# Nanobody design against a Streptomyces DUF7683 domain-containing protein

Target: MMMVNRKIYAFSKEDESFVNEIQVPEVSPQVLADVLQVNVENVDYVHDIGPAQALFLERLTGQSLDLTRFDYQLTTLGDDDPEAG

Starting nanobody, numbered sequentially along the chain: QVQLVESGGGLVQAGGSLRLSCAASGSTKRVPYMGWYRQAPGKERELVAAIDLFVGDTYYADSVKGRFTISRDNAKNTVYLQMNSLKPEDTAVYYCAAYSLRYDQWYWGQGTQVTVSS

The two are predicted to dock like this:
């Protein structure tokens, strides 16, 4: 079983500077795939968080997301995150 | 795009130390992860150490824990690998890698040779 760590990174829309990071609790990959509207094979890619995703992710994390001021990206890190490009 | 340049490799006696550097340039604002992988002849490339550049979390392969330390100088967009207590089995080409959220893609340097003689 691959261990994963999911985080949401926030960047200022004004200057793209890093604002903060939100830890995402463990969640079923299929549930996350449904929220992201992707196949489950693709949930570990980087995903931009829009208004529809934000509703679920705010409840899951307990953190407010301000999409008017910040860009948010969901990321996944495995123990040995791999690919030569 | 992101460009990575490694330096600091070389020949060293077992028990010795080396410090590798990796300078990142280009579109580096949304690069949360940088790290070091290594590949010995006839073997698969393996993770050595990685760092989250925004939060500072570090990750190490079990084979290097306690001997290697990864660190970052944010002002220089540079990541370092301090390698202590080197062993012949650490001999490999060491590659710097960076992950860009902007491009959802890993970028790799050309590698630097580390050779540990007994």
């Amino acid at each position: 079983m691959m261990m994963v760590n999911r985080k949401i990174y926030a960047f200022s829309k004004e200057d793209e500077s890093f604002v903060n990071e939100i830890q995402v609790p463990e969640v079923s990959p299929q549930v996350l795939a449904d929220v992201l509207q992707v196949n489950v094979e693709n949930v570990d890619y980087v995903h931009d968080i829009g208004p529809a995703q934000a509703l679920f992710l705010e409840r899951l994390t307990g953190q407010s997301l301000d999409l008017t001021r910040f860009d948010y990206q969901l990321t996944t890190l495995g123990d040995d995150d791999p690919e030569a490009g | 795009q992101v460009q990575l340049v490694e330096s600091g490799g070389g020949l060293v006696q077992a028990g010795g130390s080396l410090r590798l550097s990796c300078a990142a340039s280009g579109s580096t604002k949304r690069v949360p992860y940088m790290g070091w992988y290594r590949q010995a002849p006839g073997k698969e490339r393996e993770l050595v150490a990685a760092i989250d550049l925004f939060v500072g979390d570090t990750y190490y392969a079990d084979s290097v824990k306690g001997r290697f330390t990864i660190s970052r100088d944010n002002a220089k967009n540079t990541v370092y690998l301090q390698m202590n207590s080197l062993k012949p089995e650490d001999t490999a080409v060491y590659y710097c890698a960076a992950y860009s959220l902007r491009y959802d893609q890993w970028y790799w340097g050309q590698g630097t040779q580390v050779t540990v003689s007994s």

All structures and effects on binding are computed, not measured by experiment.

## Mutant 1

Problem: The starting nanobody, the first parent, has no reliably modelled pose. Explain what Y59L, in its CDR2, does to binding.

Solution: It leaves predicted binding about unchanged. The pose remains uncertain, so contacts offer no explanation. The parent stays.

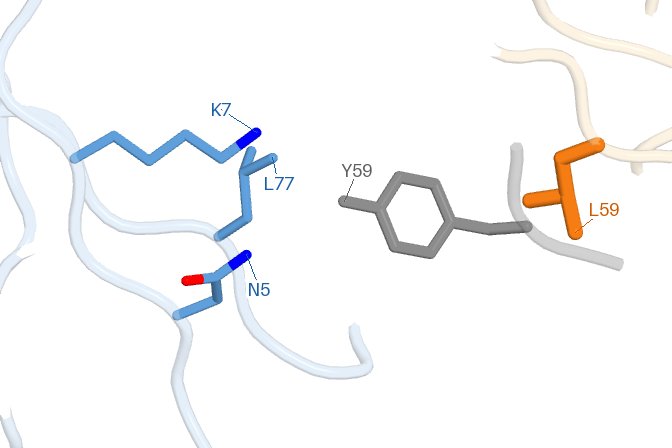
Y59L near target N5, K7 and L77, with the old side chain gray, the new one orange and target residues blue. Here and below, any dashes link polar atoms that lie close in one sampled model; a bond that most other predictions lack is treated as absent in the text.

## Mutant 2

Problem: Say the binder receives R30S in CDR1 and Y59G in CDR2, neither position having dependable contacts. Gain, loss, or no real change?

Solution: A predicted loss, and both are dropped. With no trustworthy pose, the cause is unclear.

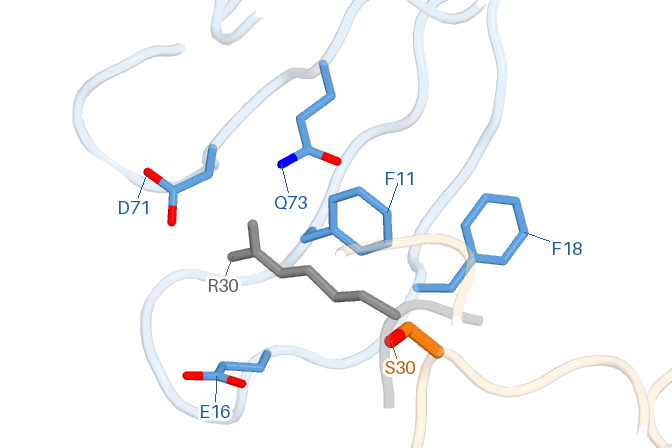
R30S near target F11, E16, F18, D71 and Q73.

## Mutant 3

Problem: Suppose Y33S removes an aromatic ring from CDR1, whose contacts are still unknown. What happens to binding?

Solution: Predicted binding decreases, again without a pose to say why. The parent stays.

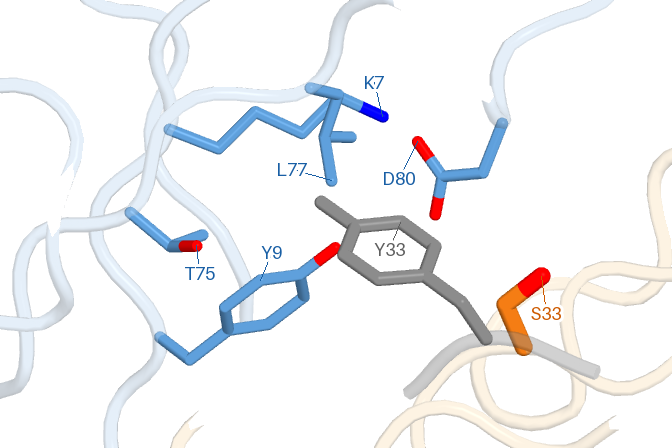
Y33S near target K7, Y9, T75, L77 and D80.

## Mutant 4

Problem: D52N neutralizes a CDR2 residue with no established contacts. Would this mutant be preferred over the parent?

Solution: Yes, it is predicted to bind better and becomes the parent. A credible pose appears, with binder N52 hydrogen-bonded to target E21. Aspartate would probably repel that glutamate, whereas the similarly sized amide can donate a hydrogen bond.

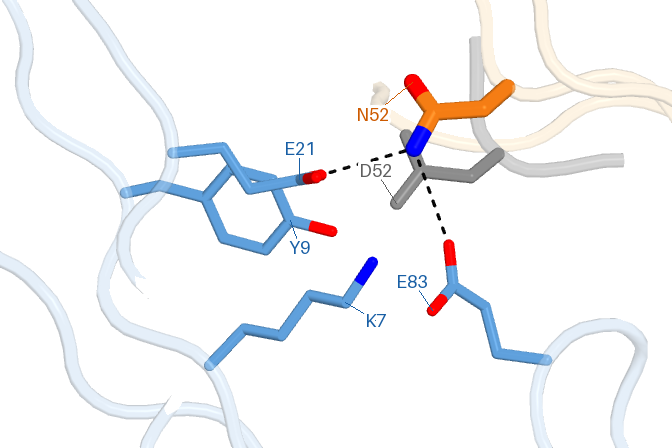
D52N near target K7, Y9, E21 and E83.

## Mutant 5

Problem: Binder Y33 now hydrogen-bonds to target Y9 and E83 and rests against L77 and E83. Does Y33S weaken binding in this parent?

Solution: Yes, the prediction says so, and the pose becomes uncertain. Serine keeps a hydroxyl but probably lacks the reach and packing surface of tyrosine. Y33 stays.

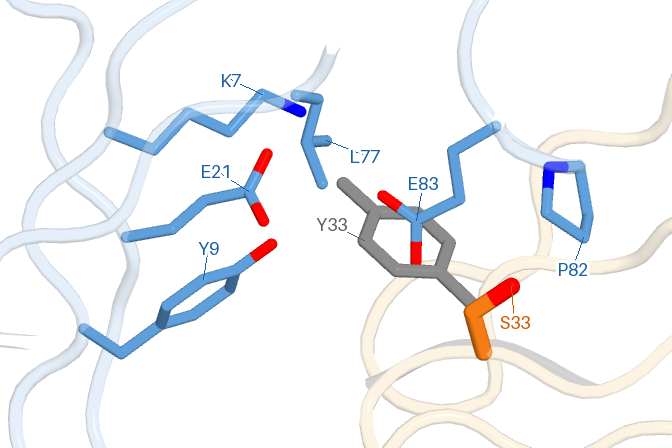
Y33S near target K7, Y9, E21, L77, P82 and E83.

## Mutant 6

Problem: Binder D57, in CDR2, makes no consistent contact with the target. Is D57G an upgrade or a downgrade?

Solution: A predicted downgrade, with no reliable pose, so it is dropped. Contacts do not explain this, though glycine might loosen the loop.

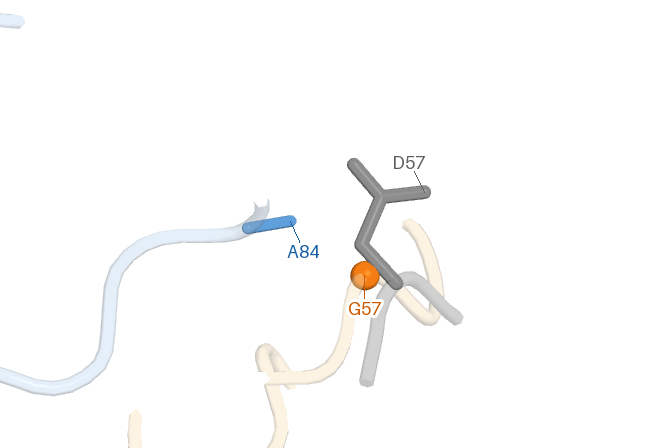
D57G near target A84.

## Mutant 7

Problem: In CDR2, binder F54 lies against target Y9, F11 and F18. Binder Y59 meets target P82 and E83, hydrogen-bonding to the latter. Explain what F54H with Y59L does to binding.

Solution: The pair greatly impairs predicted binding and is discarded, leaving no dependable pose. Polar histidine may suit the aromatic patch poorly, and leucine cannot supply tyrosine's hydrogen bond, but their effects cannot be separated.

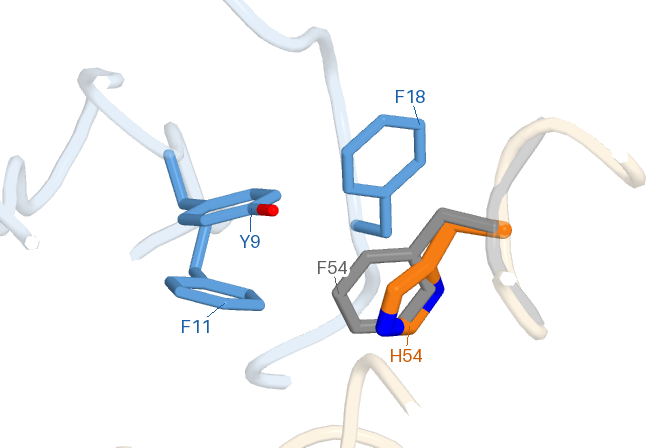
F54H, overlaid on the parent's pose, near target Y9, F11 and F18.

## Mutant 8

Problem: Binder F54 occupies that aromatic patch, while D104, in CDR3, touches target Y45 and V46 and hydrogen-bonds to the V46 backbone. Say we introduce F54L and D104K. Gain, loss, or no real change?

Solution: A large predicted loss, with the pose unresolved. Leucine gives up the flat ring, and lysine cannot accept a hydrogen bond as aspartate does. Either could be responsible, and neither is kept.

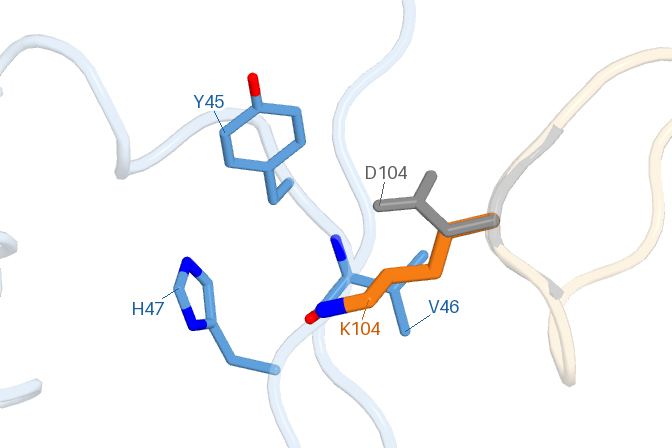
D104K, overlaid on the parent's pose, near target Y45, V46 and H47.

## Mutant 9

Problem: Suppose D104N alone alters the binder residue facing target Y45 and V46. What happens to binding?

Solution: Predicted binding decreases and the pose becomes unreliable. Asparagine preserves the shape, so the carboxylate probably matters, perhaps as a stronger acceptor for the target backbone. D104 stays.

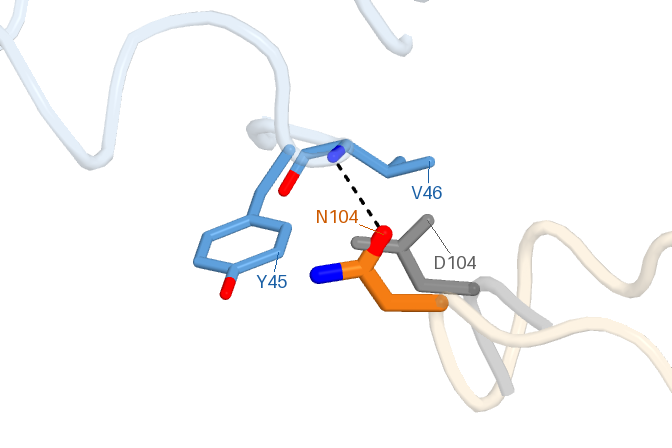
D104N near target Y45 and V46.

## Mutant 10

Problem: Binder Y59 contacts target P82 and E83, and binder Y99, in CDR3, leans on target L77. Would Y59R with Y99R be preferred over the parent?

Solution: Yes, it is predicted to bind better, and both carry forward. R59 lies against target D79 and hydrogen-bonds to its backbone, while R99 bonds to the target T76 backbone. Elsewhere, binder Y33 gains packing against target Y9, binder N52 hydrogen-bonds to that same tyrosine, and framework Y37 meets target P82. Long, positive donors plausibly suit the target's acidic tail, but neither replacement can be credited alone.

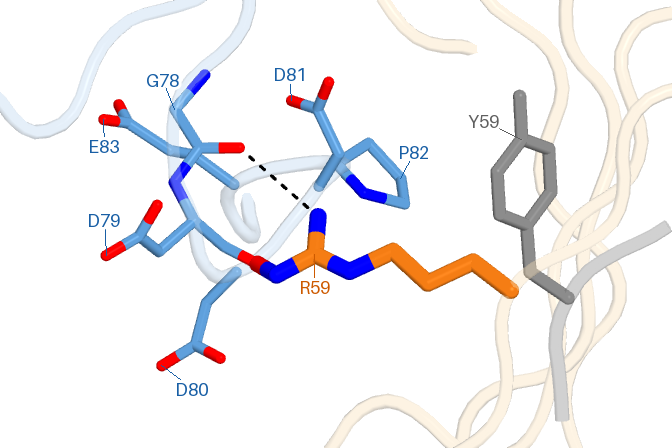
Y59R near target G78, D79, D80, D81, P82 and E83.

## Mutant 11

Problem: In CDR3, binder R99 bonds to the target T76 backbone. Binder L101 sits against target Y9, F11 and T75, and its backbone bonds to target Q73. Does R99F with L101M weaken binding?

Solution: No, it strengthens predicted binding, giving a new parent. F99 rests on target V46, and M101 spreads across target Y9, F11, V46, Q73 and T75. Broader nonpolar packing probably outweighs the arginine's lost hydrogen bond, though each replacement's share is unknown.

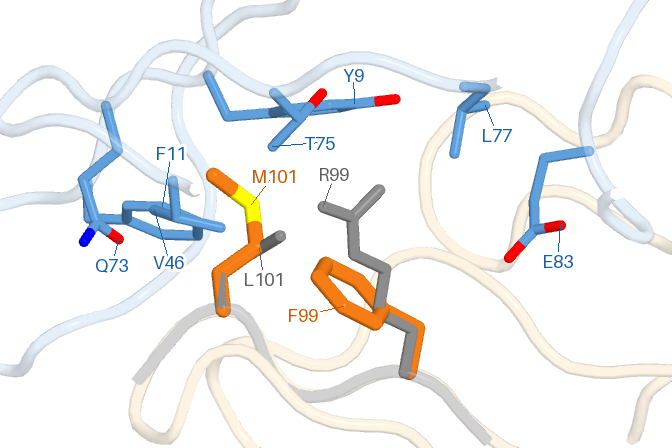
L101M and R99F near target Y9, F11, V46, Q73, T75, L77 and E83.

## Mutant 12

Problem: Binder F54 still nestles against target Y9, F11 and F18. Is F54V an upgrade or a downgrade?

Solution: A large predicted downgrade, with no convincing pose, so F54 stays. This single replacement suggests that hydrophobicity is not enough and that the patch favors a large nonpolar ring. The histidine and leucine mutants fit that reading.

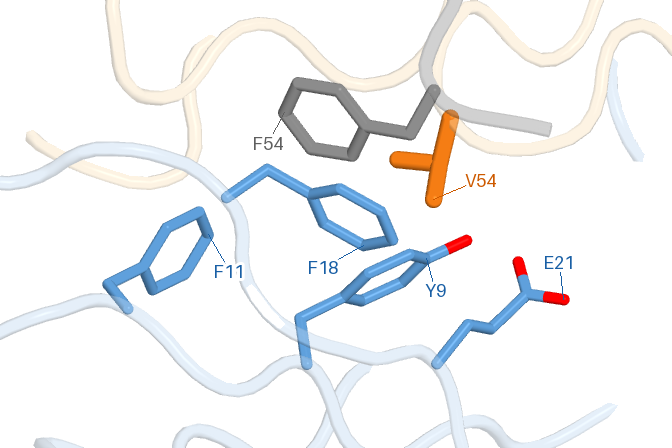
F54V, overlaid on the parent's pose, near target Y9, F11, F18 and E21.

## Mutant 13

Problem: Binder R59 hydrogen-bonds to the backbone of target D79 and D81. Explain what R59K does to binding.

Solution: It leaves predicted binding about unchanged, and the parent stays. K59 keeps the bond to D79 but not D81, suggesting that either long, positive donor is adequate.

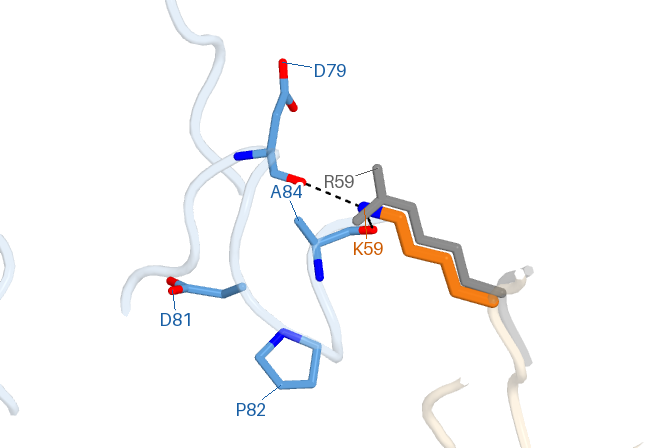
R59K near target D79, D81, P82 and A84.

## Mutant 14

Problem: Binder R30 forms salt bridges with target E16 and D71, hydrogen-bonds to Q73, and lies against F11 and E16. Binder V55, in CDR2, touches target E21. Say we introduce R30I and V55Y. Gain, loss, or no real change?

Solution: A large predicted loss, without a dependable pose, and both are dropped. Isoleucine cannot form those polar bonds and tyrosine may crowd its site, but the pair cannot be untangled.

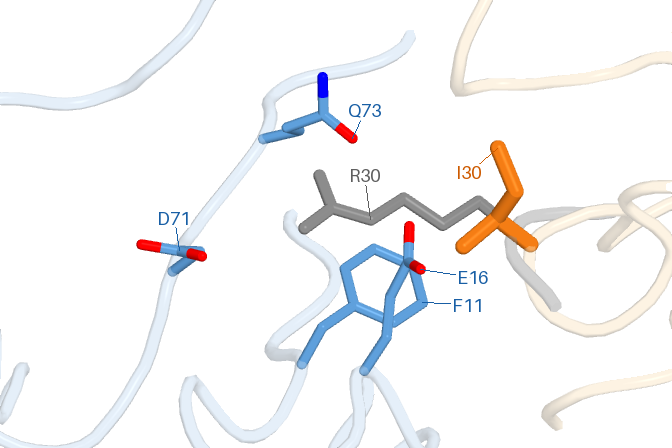
R30I, overlaid on the parent's pose, near target F11, E16, D71 and Q73.

## Mutant 15

Problem: Suppose R30Q alone replaces the binder arginine that engages target F11, E16, D71 and Q73. What happens to binding?

Solution: Predicted binding falls sharply and the pose becomes uncertain, so R30 stays. Glutamine can hydrogen-bond but is shorter and neutral. Charge and reach probably matter here, and the serine and isoleucine tried earlier also lack them.

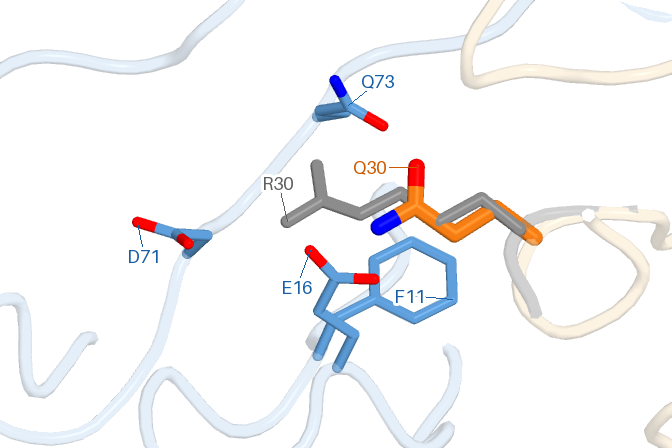
R30Q near target F11, E16, D71 and Q73.

## Mutant 16

Problem: Binder Y33 hydrogen-bonds to target Y9 and packs against Y9 and L77. Binder D57 now sits near the like-charged target E21. Would Y33E with D57G be preferred over the parent?

Solution: No, the parent is predicted to bind far better and stays. Neither new residue holds a consistent contact, and binder Y37 loses target P82. Trading a ring for an acid on this acidic target may be costly, but this mutant alone cannot assign the cause.

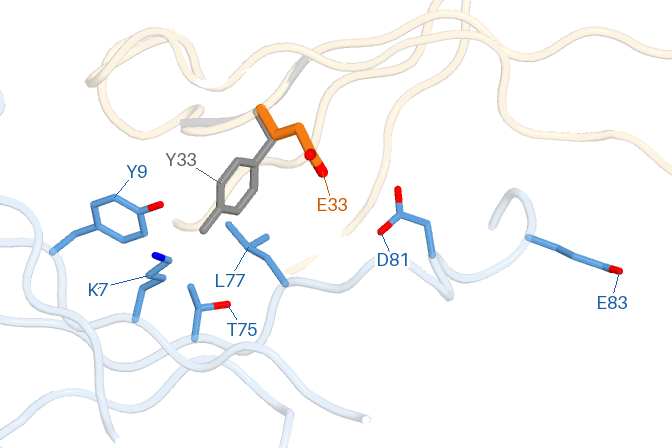
Y33E near target K7, Y9, T75, L77, D81 and E83.

## Mutant 17

Problem: Binder D57 remains close to the negative charge of target E21. Does D57G alone weaken binding in this parent?

Solution: No, it strengthens predicted binding and carries forward. G57 only grazes target A84 and G85, while binder N52 gains contact with A84. Relief of repulsion is the likely reason. In mutant 6, where D57 showed no such close approach, the same replacement was unfavorable, so context matters. The result also points to Y33E as the liability in mutant 16.

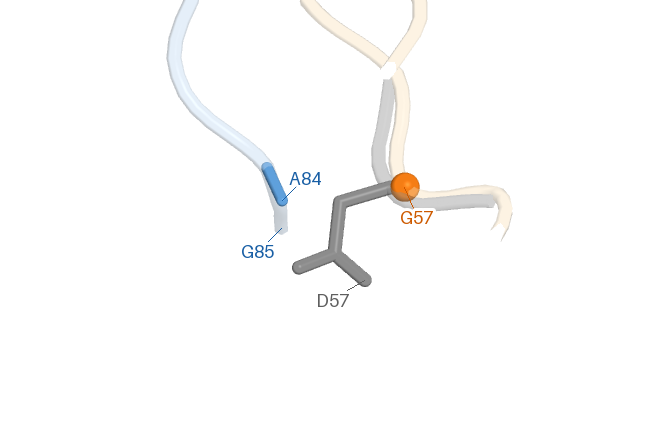
D57G near target A84 and G85.

## Mutant 18

Problem: Binder Y33 bonds to target Y9 and packs against Y9, L77 and P82. Binder R59 bonds to the backbone of target D79 and D81. Is Y33E with R59L an upgrade or a downgrade?

Solution: A large predicted downgrade, with no reliable pose, and the parent stays. Losing the ring and a positive donor while adding an acid probably suits the target's acidic tail poorly, though the contributions are not isolated.

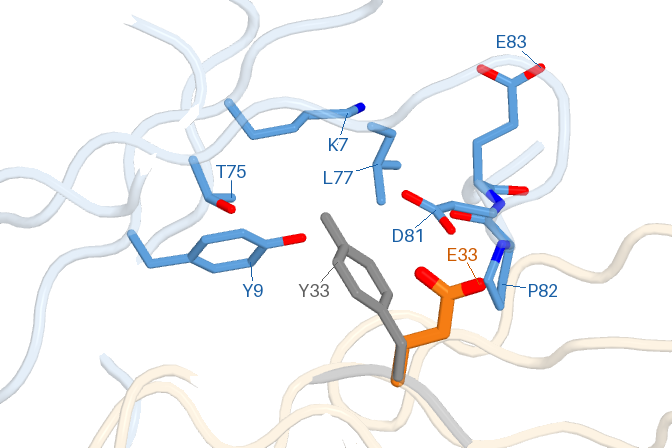
Y33E, overlaid on the parent's pose, near target K7, Y9, T75, L77, D81, P82 and E83.

## What the target wants from a binder

Mutant 17 is the best design, carrying D52N, D57G, Y59R, Y99F and L101M. It is predicted to bind far better than the start, with a confidently modelled interface.

Final sequence: QVQLVESGGGLVQAGGSLRLSCAASGSTKRVPYMGWYRQAPGKERELVAAINLFVGGTRYADSVKGRFTISRDNAKNTVYLQMNSLKPEDTAVYYCAAFSMRYDQWYWGQGTQVTVSS

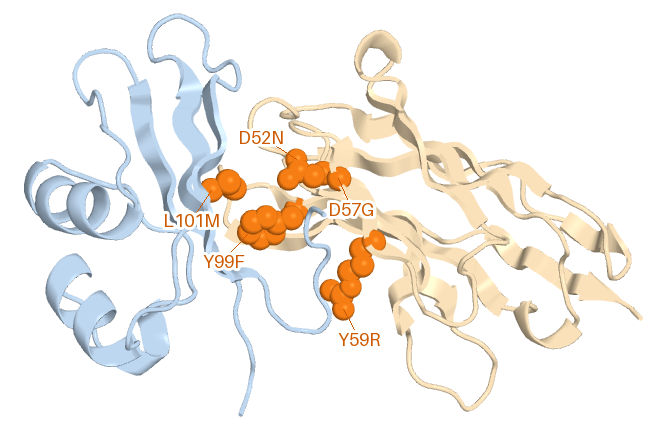
The final complex, with the target pale blue, the binder pale orange and side chains that differ from the start as orange spheres.

The predictions favor covering the target's aromatic and nonpolar surface. Binder F54 supplies a ring for target Y9, F11 and F18, and binder Y33 both packs against and hydrogen-bonds to target Y9. Binder F99 and M101, tested only together, add nonpolar packing around target V46.

Around this core, they favor matching the target's acids: arginine at binder 30 for target E16 and D71, a neutral amide at binder 52 for target E21, and arginine or lysine at binder 59 for the backbone near target D79. Glycine at binder 57 is favored only in the later setting, where aspartate approaches target E21. Binder D104, which bonds to the target V46 backbone, is an acid worth keeping.

The predictions argue against giving up the rings at binder 33 and 54, removing the charges at binder 30 and 104, or placing acids beside the target's own.